# Mutating a minibinder against a Psychroflexus four helix bundle protein

The target was a four helix bundle protein from Psychroflexus.

Target sequence: MLEKELKKKIRFLYIALGSNTEIETQLIIAKNLKYLTGNQFQDLEKHNQLIGKQLINLIRHFENKNKG

Starting binder sequence: SSPSLAYAIVYAIVAYGLRKNPGEAKKIAKDIDDDKIVFKLLEKLLVKELKEFGMSKKEIKEMKKQFKEAFKNPLMRLMLKILAKINA

Modelled complex:
């Protein structure tokens, strides 16, 4: 992977991570508006938290690989 | 990387696109019960965001494949539809 393309992917992943944190708020809003049952909210919240952890780990992996 | 990591990327980018593009979120919310229309509009939004980030045609083709697989998951469909409604 070219260094320029690696940096572009890291920046892209940070944008994705920002979106992931905003989704936490949006899920709470959706629950309060009754778009989701309590069980659906819990399932989506857990899934979104897993995605966020995966994004953080991926970012750290690429950043540490680049530093050697 | 694992399929779950590619899934996470596609998911997060579509969510980002919905927040950035409330007009597209409104179009999706209007036809929320038609999964074919919802998929088509979300895929278009995904491609738009990937192009803006400078992804190659080959990378975009792979991300579209991953999105199609993610959209088969009922929980992911529910998530993306909810996000469209919130951002509409």
């Amino acid at each position: 992977m070219l260094e320029k393309e690696l940096k572009k992917k890291i920046r892209f992943l940070y944008i994705a991570l920002g979106s992931n944190t905003e989704i936490e708020t949006q899920l709470i809003i959706a629950k309060n508006l009754k778009y989701l049952t309590g069980n659906q909210f819990q399932d989506l919240e857990k899934h979104n938290q897993l995605i966020g952890k995966q994004l953080i780990n991926l970012i750290r992996h690429f950043e540490n690989k680049n530093k050697g | 990387s694992s399929p779950s990591l590619a899934y996470a990327i596609v998911y997060a980018i579509v969510a980002y696109g919905l927040r950035k593009n409330p007009g597209e979120a409104k179009k999706i919310a209007k036809d929320i019960d038609d999964d074919k229309i919802v998929f088509k509009l979300l895929e278009k939004l995904l491609v738009k965001e990937l192009k803006e980030f400078g992804m190659s045609k080959k990378e975009i083709k792979e991300m579209k494949k991953q999105f199609k697989e993610a959209f088969k998951n009922p929980l992911m469909r529910l998530m993306l539809k909810i996000l469209a409604k919130i951002n509409a």

All structures and effects on binding described here were computed, and none was tested by experiment.

## Helix 1 and the target's surface from A16 to I23

The first mutant changed A to L at position 12, in the binder's helix 1, and predicted affinity increased. Alanine had touched the target's A16 and made a backbone hydrogen bond to its S19. Leucine kept both interactions and also lay against S19 and N20, although the binder's Y7 lost contact with the target's H47. The longer side chain probably filled space that a methyl group had left empty. This mutant became the working design.

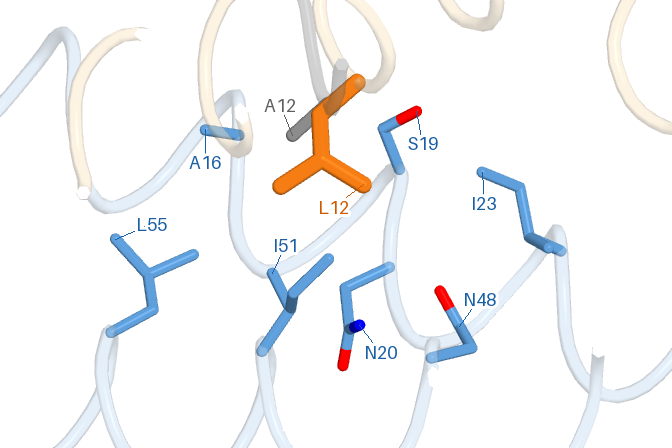
A to L at position 12, with the old side chain in gray, the new one in orange and target residues, including A16, S19 and N20, in blue. Only one of the repeated predictions is pictured each time, with dashes for its possible hydrogen bonds; the discussion ignores those that don't recur across predictions.

Changing R to K at position 19, further along helix 1, was predicted to be tolerated, with about the same result as the working design. Lysine reproduced arginine's packing and salt bridge with the target's E22, suggesting that either long, positive side chain could serve. The working design kept R19.

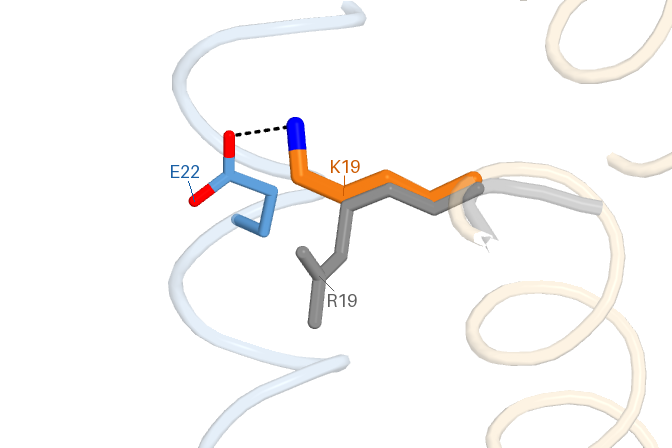
R to K at position 19, beside the target's E22.

With L to Y at position 12, computed binding went down sharply. Tyrosine retained leucine's contacts, reached the target's I23, I51 and L55, and hydrogen-bonded to its N20 and N48. However, the binder's Y11 and N87 lost their hydrogen bonds to the target's N48 and Q26, respectively. The large ring may have gained its contacts by disturbing the fit elsewhere, and L12 stayed.

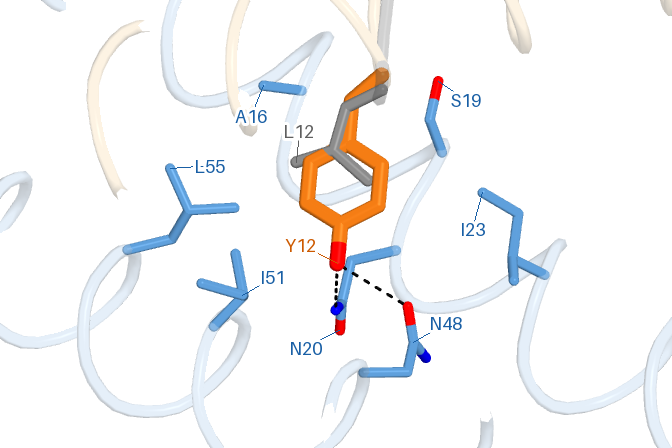
L to Y at position 12, among target residues including N20, I23, N48 and I51.

## Helices 1 and 5 around the target's I23 and Q26

The next mutant combined L to I at position 12 with two mutations in helix 5, I to L at position 82 and I to V at position 86. It was far less likely to bind, by the model. The binder's I82 had rested on the target's Y35 and L36, and I86 on its Q26, A30 and Y35. The mutant could not be placed reliably on the target, so these seemingly conservative mutations were all dropped, with no way to assign blame among them.

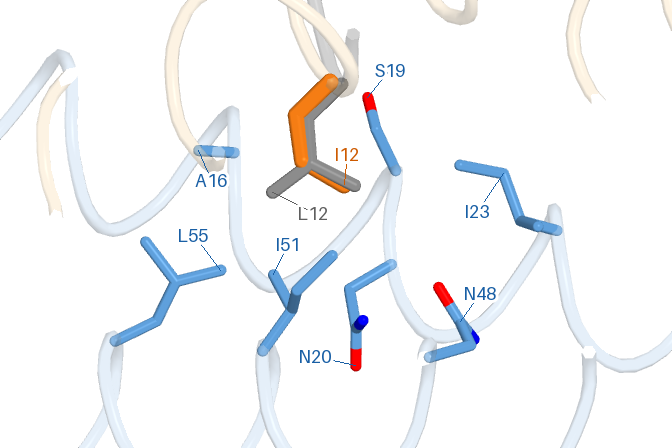
L to I at position 12, with target residues including A16, S19 and N20.

Mutating L to H at position 83 was predicted to be severely damaging and was not carried forward. Leucine had packed from helix 5 against the target's I23 and Q26, whereas histidine yielded no trustworthy complex. A polar, rigid ring was plausibly a poor partner for the hydrocarbon side chain of I23.

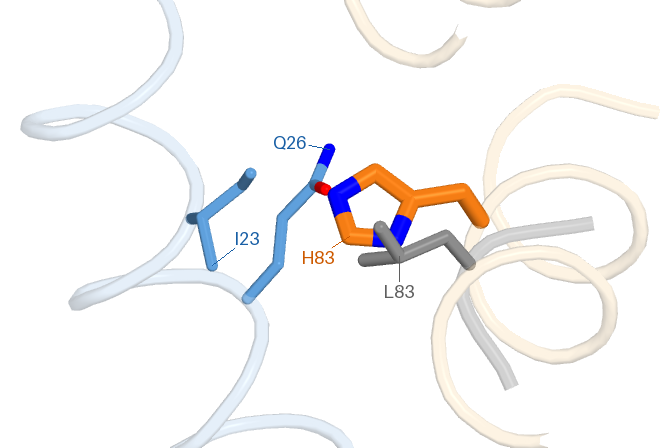
L to H at position 83, near the target's I23 and Q26.

R to L at position 19 was inferior by the score. Leucine touched the target's S19, E22 and Q26, but could not form arginine's salt bridge with E22. Nonpolar packing on this polar patch apparently did not make up for the missing charge, so arginine remained.

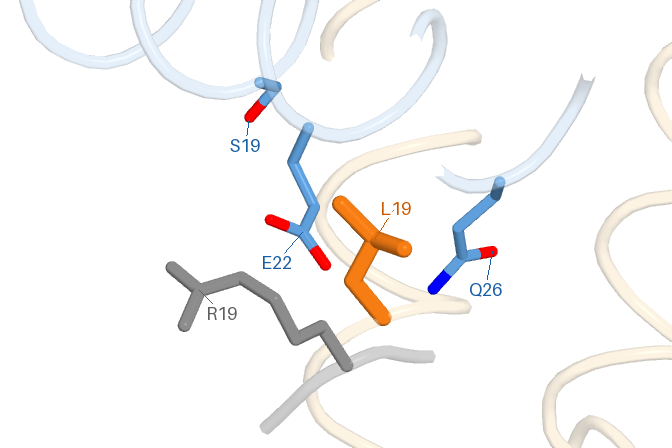
R to L at position 19, with the target's S19, E22 and Q26.

Predicted affinity decreased greatly with M to N at position 79, in helix 5. Methionine had lain against the target's L44, and the mutant had no dependable bound structure to inspect. Asparagine, shorter and polar, probably could not replace that hydrophobic contact. M79 was retained.

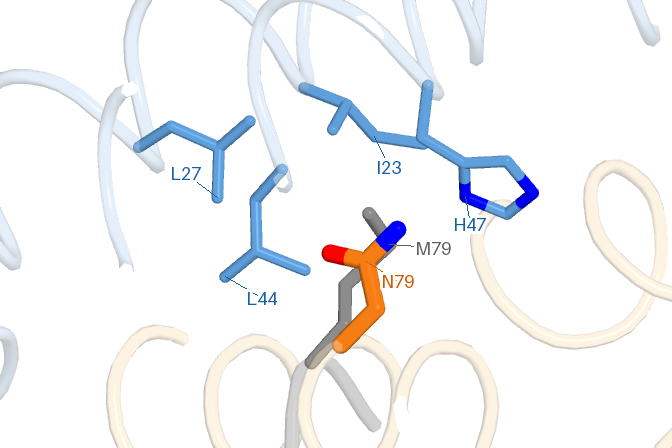
M to N at position 79, with the target's I23, L27, L44 and H47.

A mutant with R to V at position 19 was far inferior by the score and was set aside. Arginine had paired with the target's E22, but with valine the binder's placement was uncertain. Valine lacks charge, as leucine does; its shorter reach and its branching next to the backbone, which helices disfavor, may have added to the cost.

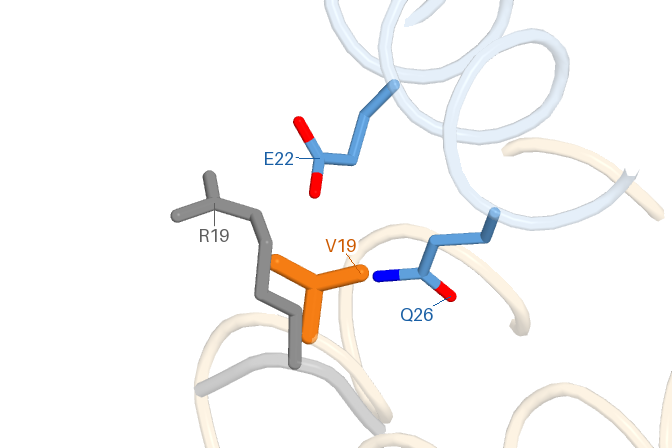
R to V at position 19, near the target's E22 and Q26.

## Hydrophobic contacts at the target's I51, L36 and F12

When A was changed to L at position 8, in helix 1, computed binding went up. Both residues touched the target's I51, and elsewhere the binder's I86 lost contact with the target's Y35, so the contacts alone did not explain the gain. Leucine may have covered I51 more fully. L8 joined L12 in the working design.

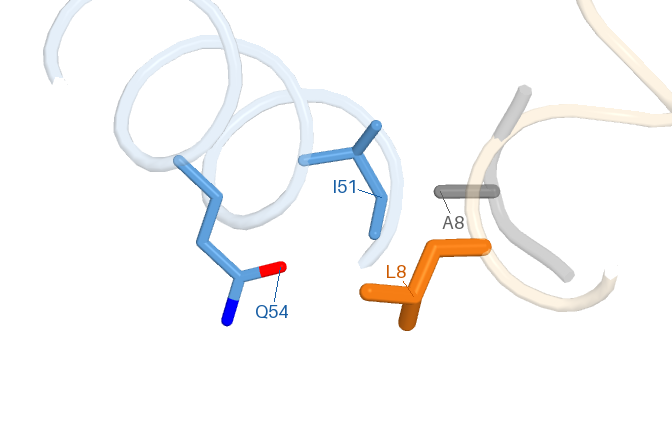
A to L at position 8, beside the target's I51 and Q54.

Three mutations then came together: I to F at position 13, I to L at position 82 and A to S at position 88. Predicted affinity decreased, and none was kept. In helix 1, F13 preserved isoleucine's contact with the target's F12 but lost the one with A16. The binder's L82 added the target's A30 to Y35 and L36, while its terminal residue 88 had no lasting contact in either form. Losing A16 may have mattered, but this mutant could not separate the effects.

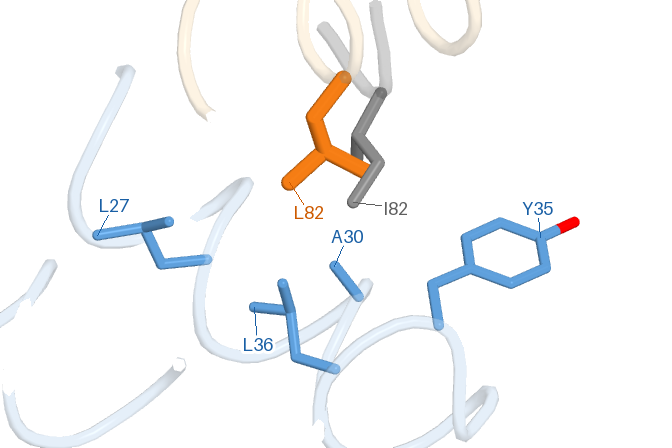
I to L at position 82, with the target's L27, A30, Y35 and L36.

The combination of Y to F at position 16, M to F at position 55 and L to Q at position 83 was predicted to be very damaging. In helix 1, Y16 had packed against the target's I15, whereas F16 only grazed its S19. The binder's loop residue 55 still met the target's F12. Q83 hydrogen-bonded to the target's Q26 but gave up I23, and the binder's Y11 lost the target's I23, H47 and N48. As with histidine earlier, polarity at position 83 was a possible cause, though it was not isolated here. The working design stood.

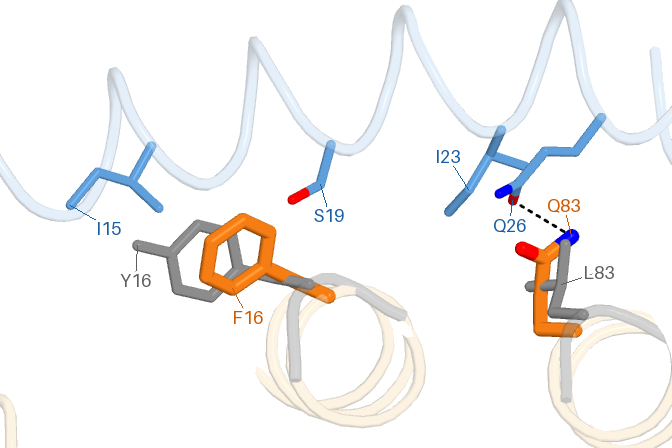
L to Q at position 83 and Y to F at position 16, with the target's I15, S19, I23 and Q26.

L to I at position 78, in helix 5, made the design much less likely to bind, by the model. Leucine had contacted the target's L36 and Q40, and no reliable arrangement emerged for its replacement. Since the two residues are isomers, the likely issue was shape, with isoleucine branching closer to the backbone. L78 stayed.

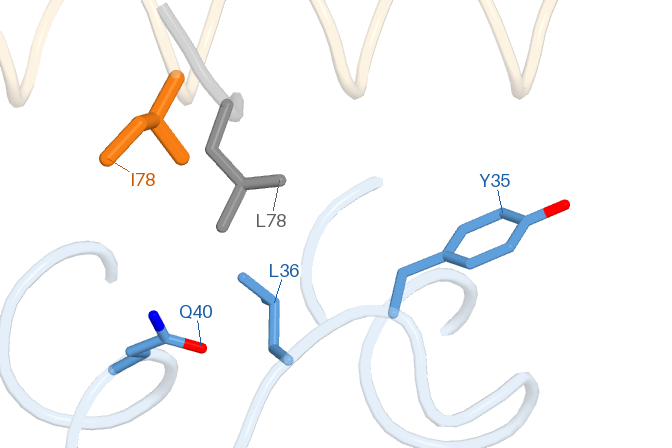
L to I at position 78, near the target's Y35, L36 and Q40.

Computed binding went down with F to A at position 53, in helix 3. Phenylalanine had spanned the target's F12 and I15, while alanine reached only F12. Removing the ring presumably left more of this hydrophobic patch uncovered, and F53 was kept.

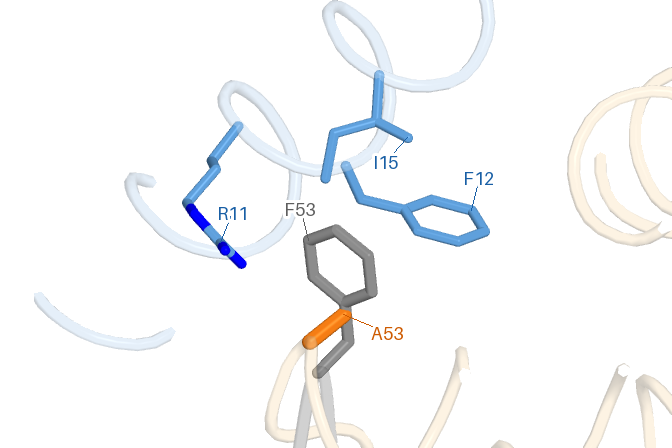
F to A at position 53, with the target's R11, F12 and I15.

## Along the target's helix from K8 to Q26

Another mutant carried L to F at position 8, L to W at position 12 and F to Y at position 53. Predicted affinity decreased steeply, and the set was discarded. Neither F8 nor W12 held a consistent contact, where the leucines had engaged the target's I51, A16, S19 and N20. The binder's Y53 still covered the target's F12 and I15, and added hydrogen bonds to its backbone at K8 and F12. The rings on helix 1 may have been too bulky, an inference consistent with tyrosine at position 12.

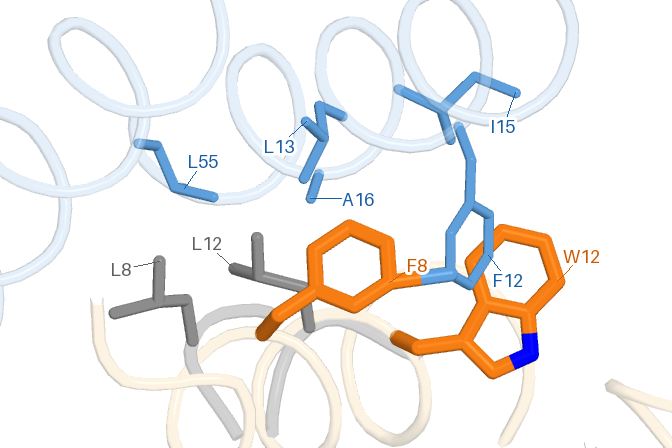
L to W at position 12 and L to F at position 8, with the old binder laid onto the new pose and the target's F12, L13, I15, A16 and L55 drawn.

Next came S to E at position 4, I to F at position 13 and Y to K at position 16, all in helix 1. This mutant was far superior by the score and became the working design. Residue 4 had no stable contact before or after, and K16 touched the target's I15 as tyrosine had. F13 added I15 to isoleucine's contacts with the target's F12 and A16. The binder's R19 gained hydrogen bonds to the target's S19 and Q26, while the binder's L50 left the target's F12.

Broader hydrophobic cover and the new hydrogen bonds may both have helped, but no single mutation could take the credit. F13 had also appeared in an inferior mutant, where it missed the target's I15 and A16, so its fit seemed to depend on the accompanying mutations.

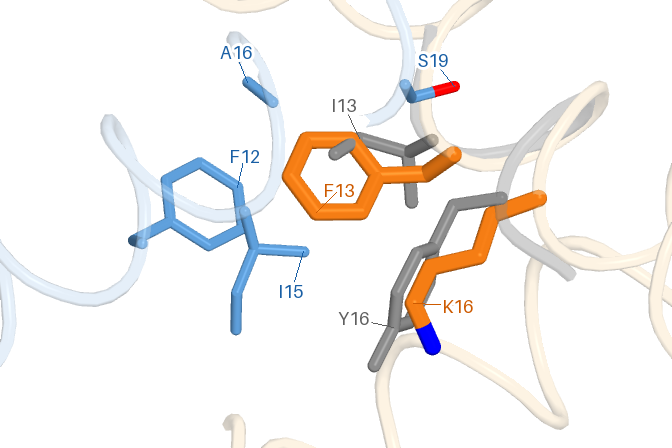
I to F at position 13 and Y to K at position 16, with the target's F12, I15, A16 and S19.

F to Y at position 13 left predicted affinity essentially unchanged. Tyrosine kept the ring's contacts with the target's F12, I15 and A16 and hydrogen-bonded to the backbone of F12. That bond perhaps only repaid the cost of taking the hydroxyl out of water. The working design retained F13.

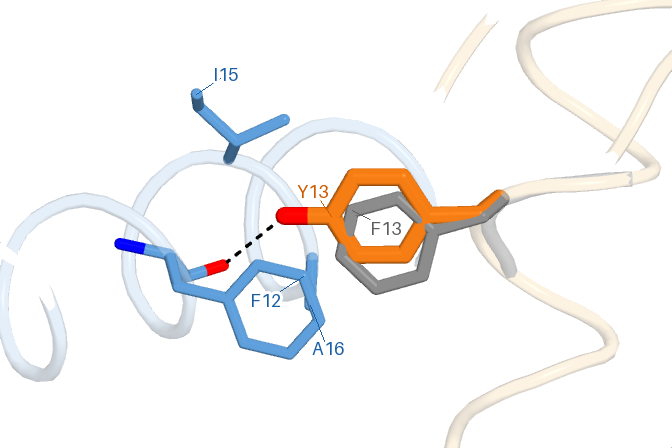
F to Y at position 13, beside the target's F12, I15 and A16.

Changing R to A at position 19 was predicted to be highly damaging. In this working design, arginine had packed against the target's S19, E22 and Q26 and hydrogen-bonded to S19 and Q26. Alanine maintained none of these contacts, which again suggested a need for reach and a charged, hydrogen-bonding tip. R19 stayed.

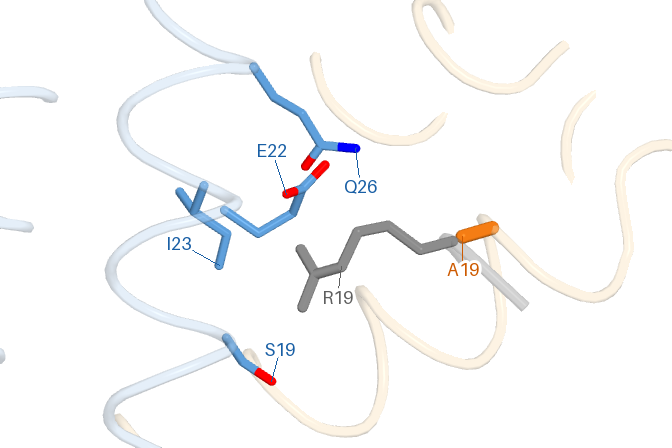
R to A at position 19, with the target's S19, E22, I23 and Q26.

## The whole interface

The best design carried S to E at position 4, A to L at positions 8 and 12, I to F at position 13 and Y to K at position 16. Its interface was modeled with confidence, and it was far more likely to bind than the starting design, by the model.

Final binder sequence: SSPELAYLIVYLFVAKGLRKNPGEAKKIAKDIDDDKIVFKLLEKLLVKELKEFGMSKKEIKEMKKQFKEAFKNPLMRLMLKILAKINA

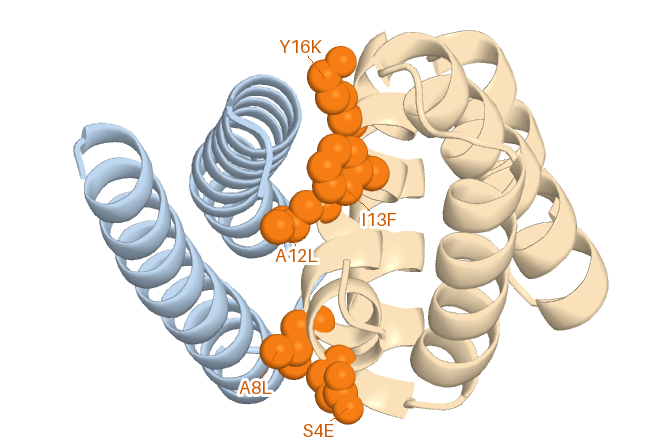
The final complex, with the target in pale blue, the binder in pale orange and the side chains that differ from the start as orange spheres.

On the binder's helix 1, the predictions favored leucine at position 8, against the target's I51, and at position 12, against its A16, S19 and N20. Position 19 did best with a long, positive side chain near the target's E22. Over the target's F12 and I15, phenylalanine was favored over alanine at position 53, and either F or Y served at position 13 in the company of the binder's E4 and K16.

On helix 5, the predictions favored keeping the hydrophobic L78, M79 and L83, which met the target's L36, L44 and I23, respectively. The binder's Y11, I82 and I86 also contributed packing, but were never mutated alone. The choices to avoid, by the model, were large aromatic rings at position 12, uncharged aliphatic residues at 19, isoleucine at 78 and polar residues at 79 or 83.